# Fitting a Nanobody to a Greasy Helical Patch with One Acidic Anchor

The target is a bacterial phosphopantetheine-binding protein, a member of a family whose carrier domains hold their cargo on a flexible arm attached to a serine. The binder is a nanobody. Residues are numbered sequentially along each chain as shown, not by an antibody scheme.

Target sequence: MNDTPASSTLLAIKNIVARIKRKPELAHSLADTADLIDEVGLDSLEMLQFMLELEESLNILIDFDRLEFSSLRSIQQLAGLLDTMPRRMPATGAV

Starting nanobody: EVQLVESGGGLVQAGGSLRLSCVASGITVSTSVLAWYRQPPGNERDWVATIYRTMKVYADSVKGRFTVSRDNAKNTLYLQMNSLEPEDTATYYCWDWRLKIWGQGTLVTVSS

The predicted pose of the binder on its target:
């Protein structure tokens, strides 16, 4: 039985939304299909912070040309899209 | 080391235009999260605009008048300010979100 790629990414999305909105309960109360635009209501700066925290948390490089507005209306769809993004190489050369 | 150096500030009349530059060293602007902030006299720093790759977001007070952009070959961030108003008078700062580093600021004075 294979885990779907979206399950861990979906949890990351929920946790980041909860942190940005400063409402910890959102981490478990958000529906898998939650709408980030009309339901959560991220403003422009919060949306940018959300994307940046996703890149850091998931170690990915988001391709904004592939990011459709419709994927922000379902965090399950967004998670699936994020799972197709390339991994970012950490900047870990200095010790 | 990482440095952000702003320039292009000055005195300009209301309705005028001005372009600010922020020259970066030690980072690559094409992959950085860079922002403009401004500090009006006697006030806190206010967010103005942020650019990250192809995403550009603006504060409501400057939408339609200001444009953030960059020149990757010159490793430079720009803020094009049009239709300037006296309320835009401030010291403008360049900011790197990941490194939490500010530039020194450049003063913009808009006279009525």
């Amino acid at each position: 039985m294979n885990d779907t790629p979206a399950s861990s990414t979906l949890l990351a999305i929920k946790n980041i939304v909860a942190r940005i909105k400063r409402k910890p309960e959102l981490a478990h109360s958000l529906a898998d299909t939650a709408d980030l635009i009309d339901e959560v209501g991220l403003d422009s700066l919060e949306m940018l912070q959300f994307m940046l925290e996703l890149e850091e948390s998931l170690n990915i490089l988001i391709d904004f040309d592939r990011l459709e507005f419709s994927s922000l209306r379902s965090i399950q769809q967004l998670a699936g899209l994020l799972d197709t993004m390339p991994r970012r190489m950490p900047a870990t050369g200095a010790v | 080391e990482v440095q952000l150096v702003e320039s292009g500030g000055g005195l300009v009349q209301a309705g005028g235009s001005l372009r600010l530059s922020c020259v970066a060293s030690g980072i690559t602007v094409s992959t950085s999260v860079l922002a403009w902030y401004r500090q009006p006299p006697g006030n806190e720093r206010d967010w103005v605009a942020t650019i990250y790759r192809t995403m550009k977001v603006y504060a409501d007070s400057v939408k339609g008048r200001f444009t953030v952009s960059r020149d990757n070959a010159k490793n430079t961030l720009y803020l094009q300010m049009n239709s300037l108003e006296p309320e835009d008078t401030a010291t403008y700062y360049c900011w790197d979100w990941r490194l939490k580093i500010w530039g020194q600021g450049t003063l913009v004075t808009v006279s009525s």

The site poses a mixed chemical problem. Most of it is greasy: Leu45, Met47, Leu48, Met51, Leu52 and Phe64 on the target's helices, with Leu61 and Ile62 in a loop. Polar Ser44 and Gln49 lie among them, and Glu55 brings a negative charge. A binder must cover the oily surface while giving that charge a partner.

In the starting design, the first binding loop (CDR1) places Val33 against the target's Leu52. The second (CDR2) supplies Thr50, Tyr52, Arg53, Met55 and Val57; the third (CDR3) supplies Trp97 and Arg98; and Trp47, from the framework, rests on the target's Leu45. The structures are models, and every verdict on binding is likewise a computed estimate of the interface, with no laboratory measurement behind it. Each design below is compared with the incumbent, the best design so far.

1. The first design combined Arg53→His and Val57→Leu, both in CDR2. It is a poorer predicted binder than the incumbent, which stayed in place. The binder's Arg53 had formed a salt bridge with the target's Glu55, lain against Leu61 and Phe64, and hydrogen-bonded to the backbone of Ile62; Val57 had touched Ser44. Neither new side chain could be placed with confidence. Histidine carries a full positive charge less reliably than arginine, which may have weakened the link to Glu55, but the two changes cannot be separated.

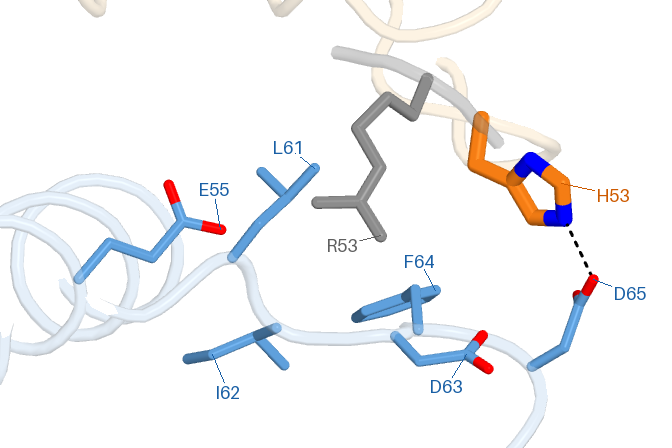
Close-up of Arg53→His, with the old side chain in gray, the new one in orange and the target's residues, including Glu55, Leu61, Ile62 and Phe64, in blue. Here and below, any dashes link polar atoms that lie close in one sampled model; the text follows the consensus of the predictions, so the two can differ.

2. Next came Val33→Tyr in CDR1 with Val57→Ile in CDR2. The pair is predicted to destabilize the complex strongly, so the incumbent was kept. Val33 had made a compact contact with the target's Leu52, and Val57 had rested on Ser44. The model settled on no reliable position for either replacement. Tyrosine is much bulkier than valine and may not fit the space beside Leu52, though the isoleucine could share the blame.

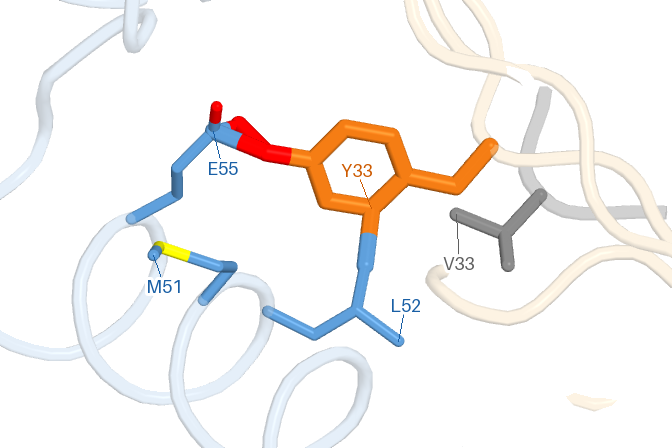
Close-up of Val33→Tyr near the target's Met51, Leu52 and Glu55.

3. This design joined Tyr52→Glu in CDR2 to Arg98→Tyr in CDR3. It underperforms the incumbent in silico by a wide margin and was set aside. Tyr52 had packed against the target's Leu52, Glu55 and Phe64 and hydrogen-bonded to Glu55. Arg98 had formed salt bridges with Glu55 and Glu56, though it also lay near the like-charged Arg88. The new contacts are uncertain, but a likely factor is charge: one change put a negative group near Glu55 while the other removed a positive one.

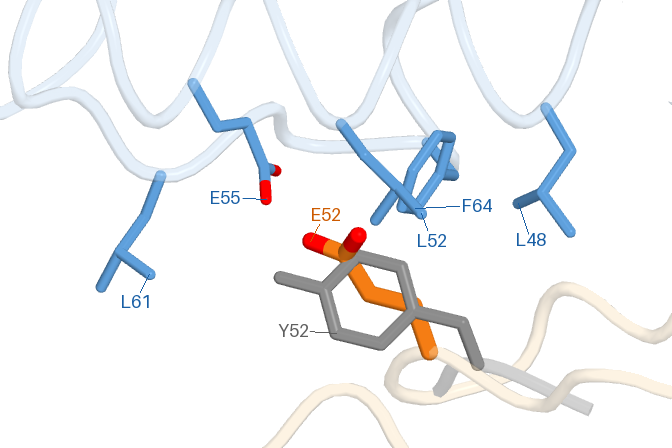
Close-up of Tyr52→Glu near the target's Leu48, Leu52, Glu55, Leu61 and Phe64.

4. Tyr52→Phe and Arg53→Pro, neighbors in CDR2, were tried together. The modelled interaction gets much weaker, and the incumbent remained. Phenylalanine keeps tyrosine's aromatic ring but not its hydroxyl, so it cannot make the side-chain hydrogen bond to the target's Glu55. Proline cannot replace the salt bridge that Arg53 made with the same residue. Loss of these polar links is a reasonable inference, but the modelled positions are unreliable and neither change was tested alone.

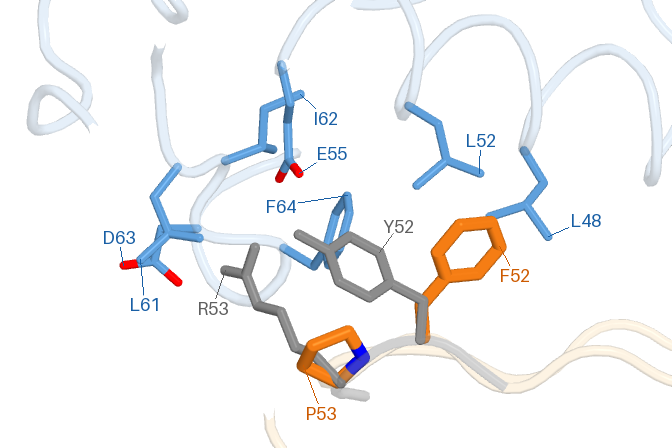
Close-up of Tyr52→Phe and Arg53→Pro laid onto the earlier design's pose, with the target's Leu52, Glu55, Leu61, Ile62 and Phe64.

5. Two serines arrived together: Val57→Ser in CDR2 and Arg98→Ser in CDR3. The design scores far below the incumbent, which was retained. Val57 had lain against the target's Ser44, while Arg98 had paired with Glu55 and Glu56 despite the nearby Arg88. Serine is small and uncharged, so it can form no salt bridge with those acids. That loss probably mattered, but no dependable placement emerged for either serine, and their effects remain entangled.

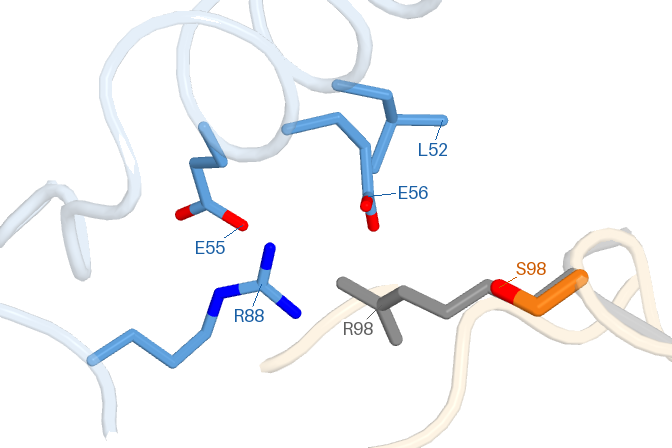
Close-up of Arg98→Ser laid onto the earlier design's pose, with the target's Leu52, Glu55, Glu56 and Arg88.

6. Arg53→Lys in CDR2 was paired with Trp97→Ser in CDR3. The result is predicted to destabilize the complex, and the incumbent held its place. Lysine retains the positive charge that Arg53 offered the target's Glu55, so a simple loss of charge does not account for the outcome. At the other site, tryptophan had covered Leu52, and serine offers far less surface for that job. This may be part of the reason, although the new side chains were not modelled with confidence.

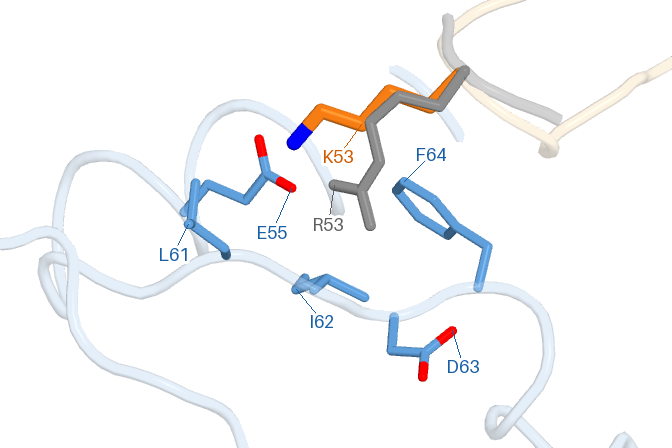
Close-up of Arg53→Lys near the target's Glu55, Leu61, Ile62 and Phe64.

7. Here Ser30→Glu in CDR1 accompanied Trp97→Lys in CDR3. The design outperforms its predecessor in silico and became the new incumbent, carrying both changes forward. Neither Ser30 nor Glu30 made a steady contact with the target. Lys97 still packed on the target's Leu52, as Trp97 had; lysine's long carbon chain can do this despite its charged end. Elsewhere, the binder's Met55 gained contact with Met47, while Arg98 lost its salt bridge with Glu56. These mixed shifts do not clearly explain the gain, nor show which change produced it.

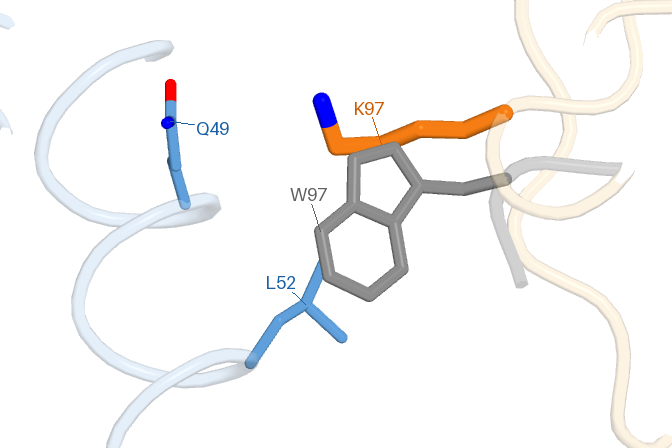
Close-up of Trp97→Lys near the target's Gln49 and Leu52.

8. With Glu30 and Lys97 now in place, Thr50→Val and Arg53→Phe were introduced in CDR2. The new design is a far poorer predicted binder, so neither change was kept. Thr50 had touched the target's Leu48; Arg53 still held Glu55, Leu61, Phe64 and the backbone of Ile62. Phenylalanine could suit the greasy neighbors but cannot form a salt bridge with Glu55, a plausible cost. Neither side chain had a trustworthy modelled position.

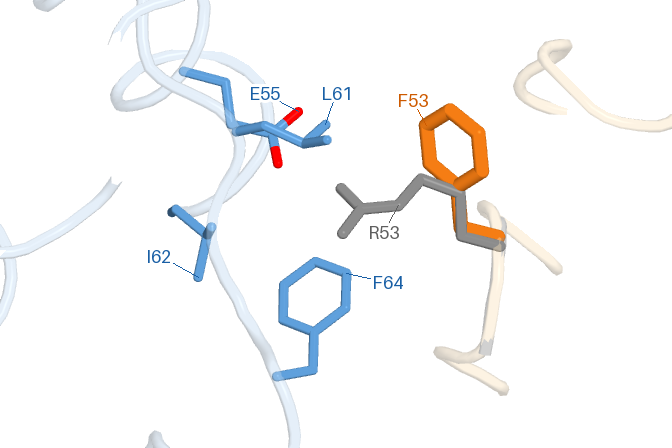
Close-up of Arg53→Phe laid onto the earlier design's pose, with the target's Glu55, Leu61, Ile62 and Phe64.

9. Thr50→Arg and Met55→Pro both altered CDR2. Together they are predicted to destabilize the complex severely, and the incumbent was unchanged. Thr50 had rested on the target's Leu48, and Met55 had covered Met47, Leu48, Met51 and Phe64. No secure contacts replaced these. Arginine brings a charge toward a mostly greasy area, while proline offers less side-chain reach than methionine; either could have contributed, and the pairing leaves their shares unknown.

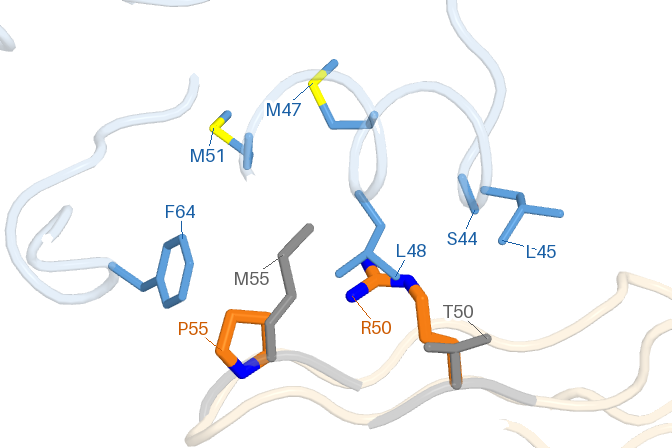
Close-up of Thr50→Arg and Met55→Pro laid onto the earlier design's pose, with the target's Leu45, Met47, Leu48, Met51 and Phe64.

10. Val33→Thr in CDR1 was combined with Met55→Ile in CDR2. The design scores well below the incumbent, which was carried on. Thr33 still packed on the target's Leu52, just as Val33 had. Ile55 kept Met55's contacts with Leu48 and Phe64 but lost those with Met47 and Met51. The shorter reach of isoleucine may therefore explain part of the large predicted loss, though the more polar threonine was not tested separately.

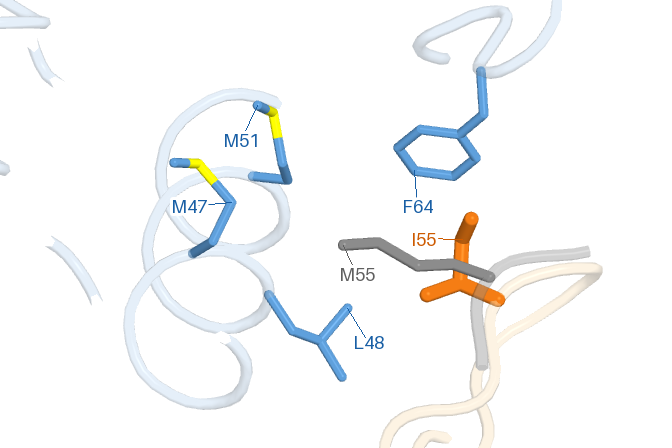
Close-up of Met55→Ile near the target's Met47, Leu48, Met51 and Phe64.

11. Thr50→Tyr and Met55→Phe placed two aromatic residues in CDR2. The modelled interaction gets much stronger, and this design became the incumbent with both changes retained. Tyr50 kept Thr50's contact with the target's Leu48 and added Leu45. Phe55 preserved all four of Met55's contacts: Met47, Leu48, Met51 and Phe64. Val57 lost a contact with Leu48, yet the overall prediction rose. Larger aromatic surfaces probably suit this greasy patch, but the gain belongs to the pair.

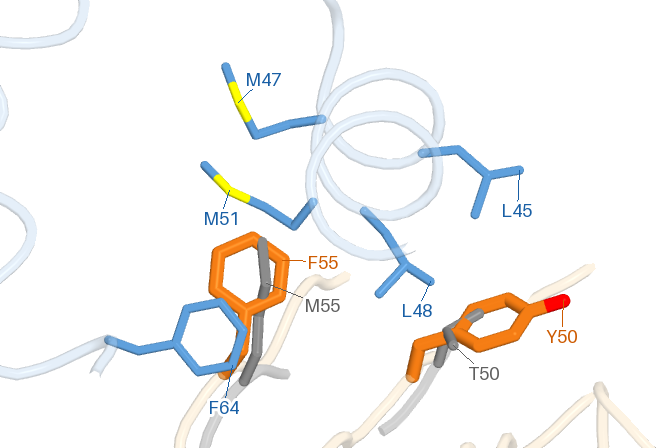
Close-up of Thr50→Tyr and Met55→Phe near the target's Leu45, Met47, Leu48, Met51 and Phe64.

12. The next changes, Tyr50→Val and Thr54→Lys, also fell in CDR2. The design is a much poorer predicted binder, and the incumbent survived intact. Tyr50 had covered the target's Leu45 and Leu48, whereas Thr54 had only a marginal contact with Phe64 and Asp65. Valine is greasy but considerably smaller than tyrosine, so lost coverage is a reasonable suspicion. The model gave no firm placement for Val50 or Lys54, and the lysine's effect cannot be ruled out.

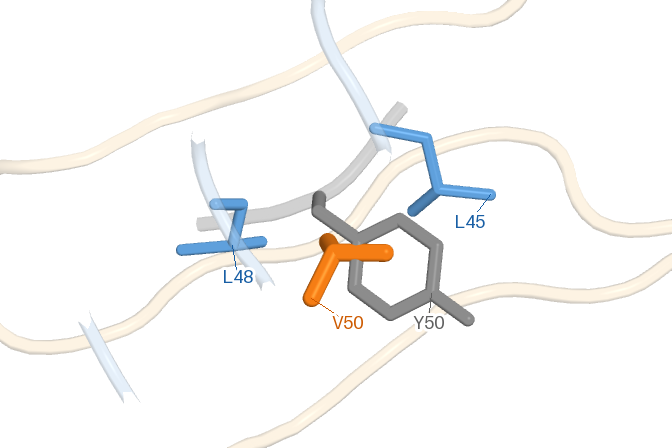
Close-up of Tyr50→Val near the target's Leu45 and Leu48.

13. Val57→Gln in CDR2 was joined by Lys97→Ser in CDR3. This combination underperforms the incumbent in silico and was not adopted. Gln57 kept the contact with the target's Ser44 and added a hydrogen bond to it. Tyr50 also gained contact with Ser44 and a hydrogen bond to its backbone, while Val33 reached Leu48. Against these gains, Ser97 lost Lys97's hydrogen bond to Gln49 and its packing on Leu52. The shorter serine may have cost more than the new contacts returned.

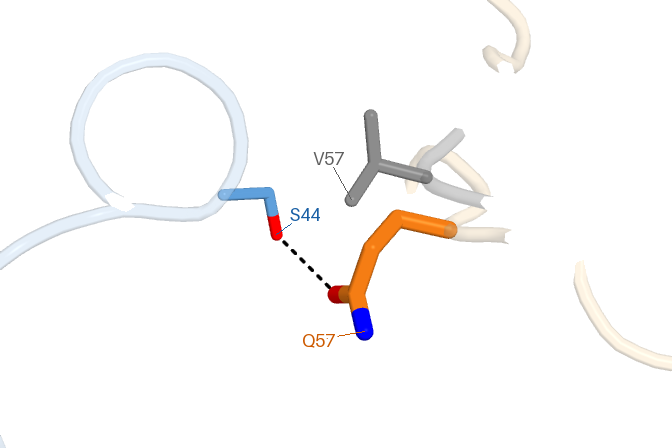
Close-up of Val57→Gln beside the target's Ser44.

14. Tyr50→Thr and Phe55→Leu replaced both aromatic residues in CDR2. The change is predicted to destabilize the complex, so the incumbent kept its aromatic pair. Thr50 held on to the target's Leu48 but lost Leu45; Leu55 retained Leu48 and Phe64 but lost Met47 and Met51. Val57 also gave up its contact with Ser44. Reduced coverage by smaller side chains fits the prediction, without showing which replacement was more costly.

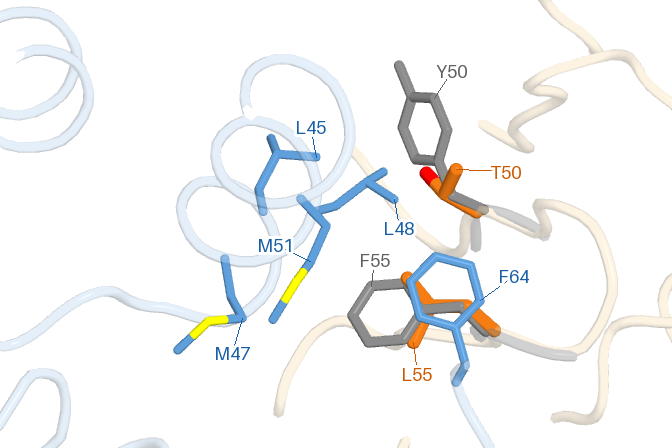
Close-up of Tyr50→Thr and Phe55→Leu near the target's Leu45, Met47, Leu48, Met51 and Phe64.

15. Arg53→Trp in CDR2 was paired with Leu99→Tyr in CDR3. The resulting design scores far below the incumbent, which therefore stood. Arg53 had joined a salt bridge to the target's Glu55 with contacts to Leu61 and Phe64 and a hydrogen bond to the backbone of Ile62. Tryptophan is large and aromatic but has no positive charge for Glu55, a likely disadvantage. Leu99 had made no steady contact, and neither replacement was confidently positioned.

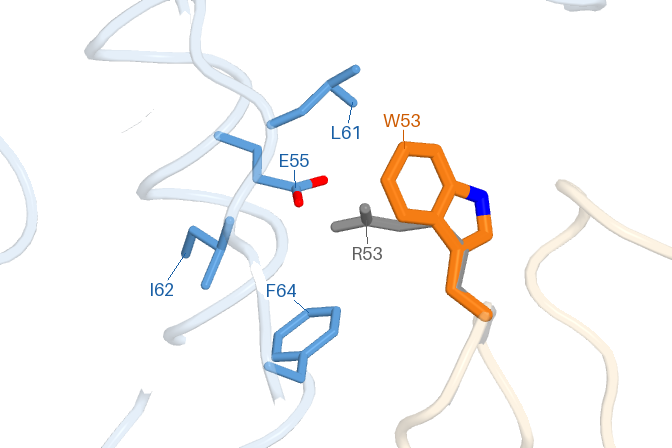
Close-up of Arg53→Trp laid onto the earlier design's pose, with the target's Glu55, Leu61, Ile62 and Phe64.

16. Tyr52→Arg and Arg53→His changed adjacent CDR2 residues. Their combination is predicted to weaken the complex greatly, leaving the incumbent in place. Tyr52 had supplied an aromatic surface to the target's Leu52, Glu55 and Phe64, plus a hydrogen bond to Glu55; Arg53 had supplied the neighboring salt bridge. Moving arginine to position 52 offers a charge but not tyrosine's aromatic ring, which may matter here. The new contacts remain unresolved, as do the separate effects.

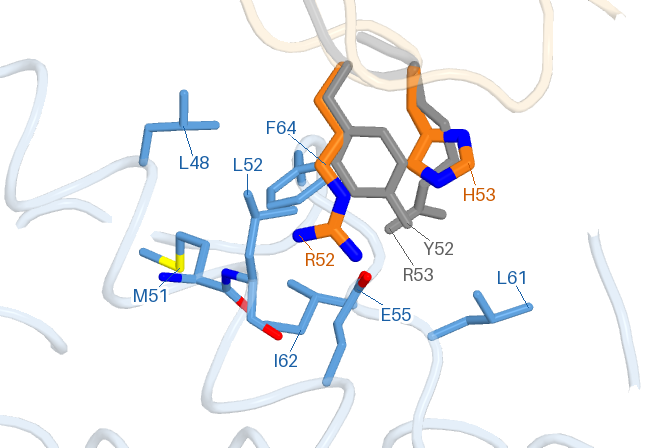
Close-up of Tyr52→Arg and Arg53→His laid onto the earlier design's pose, with the target's Leu52, Glu55, Leu61, Ile62 and Phe64.

17. Two positively charged residues entered CDR2 through Tyr52→Lys and Thr54→Arg. The design is a far poorer predicted binder than the incumbent, and both changes were dropped. Tyr52 had bridged greasy and acidic chemistry by touching the target's Leu52 and Phe64 while hydrogen-bonding to Glu55. Lysine could in principle attract Glu55, but it lacks the aromatic surface, a plausible source of the loss. Thr54 had barely met Phe64 and Asp65, and the modelled replacements were not dependable.

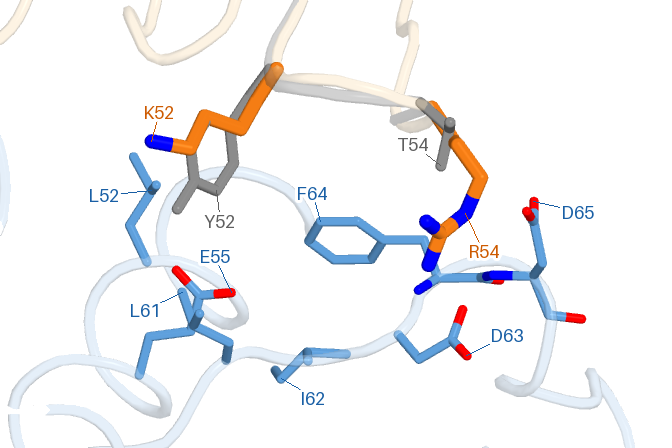
Close-up of Tyr52→Lys and Thr54→Arg laid onto the earlier design's pose, with the target's Leu52, Glu55, Phe64 and Asp65.

18. Tyr52→Ser and Arg53→Tyr shifted the tyrosine one position along CDR2. The modelled interaction gets much weaker, and the incumbent was kept. Serine is too small to match Tyr52's coverage of the target's Leu52 and Phe64, while Tyr53 cannot reproduce Arg53's salt bridge with Glu55. Those differences offer a cautious explanation, since neither new side chain had a reliable modelled position and the two changes were made together.

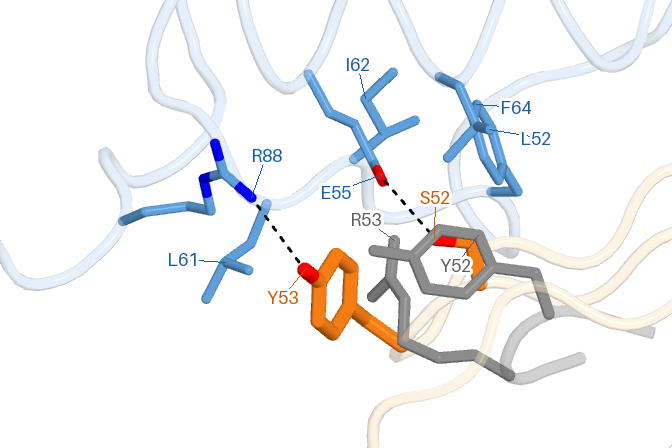
Close-up of Tyr52→Ser and Arg53→Tyr near the target's Leu52, Glu55, Leu61, Ile62 and Phe64.

19. Finally, Tyr50→Thr was combined with Thr54→Gly in CDR2. The design is predicted to destabilize the complex strongly, so the incumbent again stayed. Tyr50 had packed on the target's Leu45 and Leu48; threonine has less surface to cover them, a likely contributor. Thr54 had only a slight contact with Phe64 and Asp65, but glycine may still have affected the result. The model did not place either replacement securely.

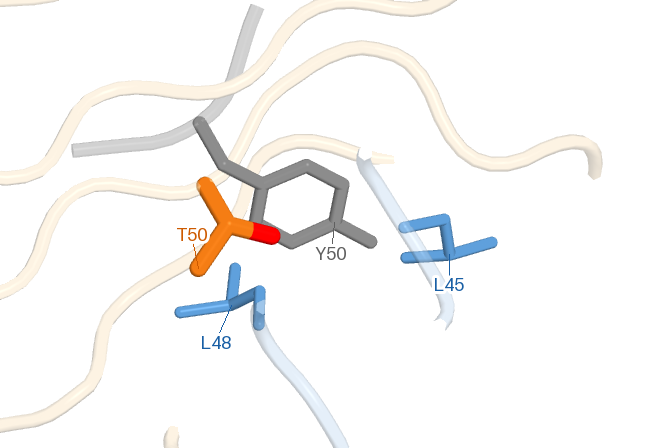
Close-up of Tyr50→Thr near the target's Leu45 and Leu48.

The overall best was thus the design from the eleventh paragraph, which differs from the start by Ser30→Glu, Thr50→Tyr, Met55→Phe and Trp97→Lys. It is predicted to bind far more strongly than the starting design, with moderate confidence in its modelled interface.

Final nanobody: EVQLVESGGGLVQAGGSLRLSCVASGITVETSVLAWYRQPPGNERDWVAYIYRTFKVYADSVKGRFTVSRDNAKNTLYLQMNSLEPEDTATYYCWDKRLKIWGQGTLVTVSS

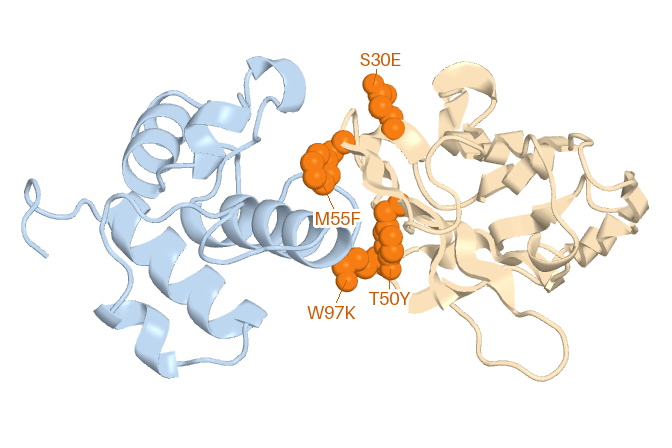
The whole final complex, with the target in pale blue, the binder in pale orange and the side chains that differ from the start shown as orange spheres.

What this target wants, according to the predictions, is broad greasy coverage joined to a well-placed polar anchor. In the binder, positions 50 and 55 favor large aromatic side chains: Tyr50 covers the target's Leu45 and Leu48, and Phe55 spans Met47, Leu48, Met51 and Phe64. Smaller replacements at either site fared worse, though always alongside another change.

Position 52 favors tyrosine, which combines an aromatic surface with a hydrogen bond to Glu55. Position 53 favors arginine, which pairs with Glu55 and also reaches Leu61, Ile62 and Phe64. Every substitute tried at these two positions belonged to a losing pair, including Lys53, so charge alone may not be enough.

Small, greasy valine is favored at position 33 against Leu52 and at position 57 against Ser44, but more tentatively, because no change there was isolated. Lysine at position 97 can touch Leu52 and hydrogen-bond to Gln49; its share of the predicted gain is unknown. The evidence on Arg98 is also limited, since both replacements came with other changes and its contacts shifted as the design evolved.

The predictions advise against trimming the aromatic pair, placing a negative charge at position 52, or giving up the Arg53 anchor for greasy bulk. New contacts alone are no guarantee either: a design can gain hydrogen bonds and still be a poorer predicted binder.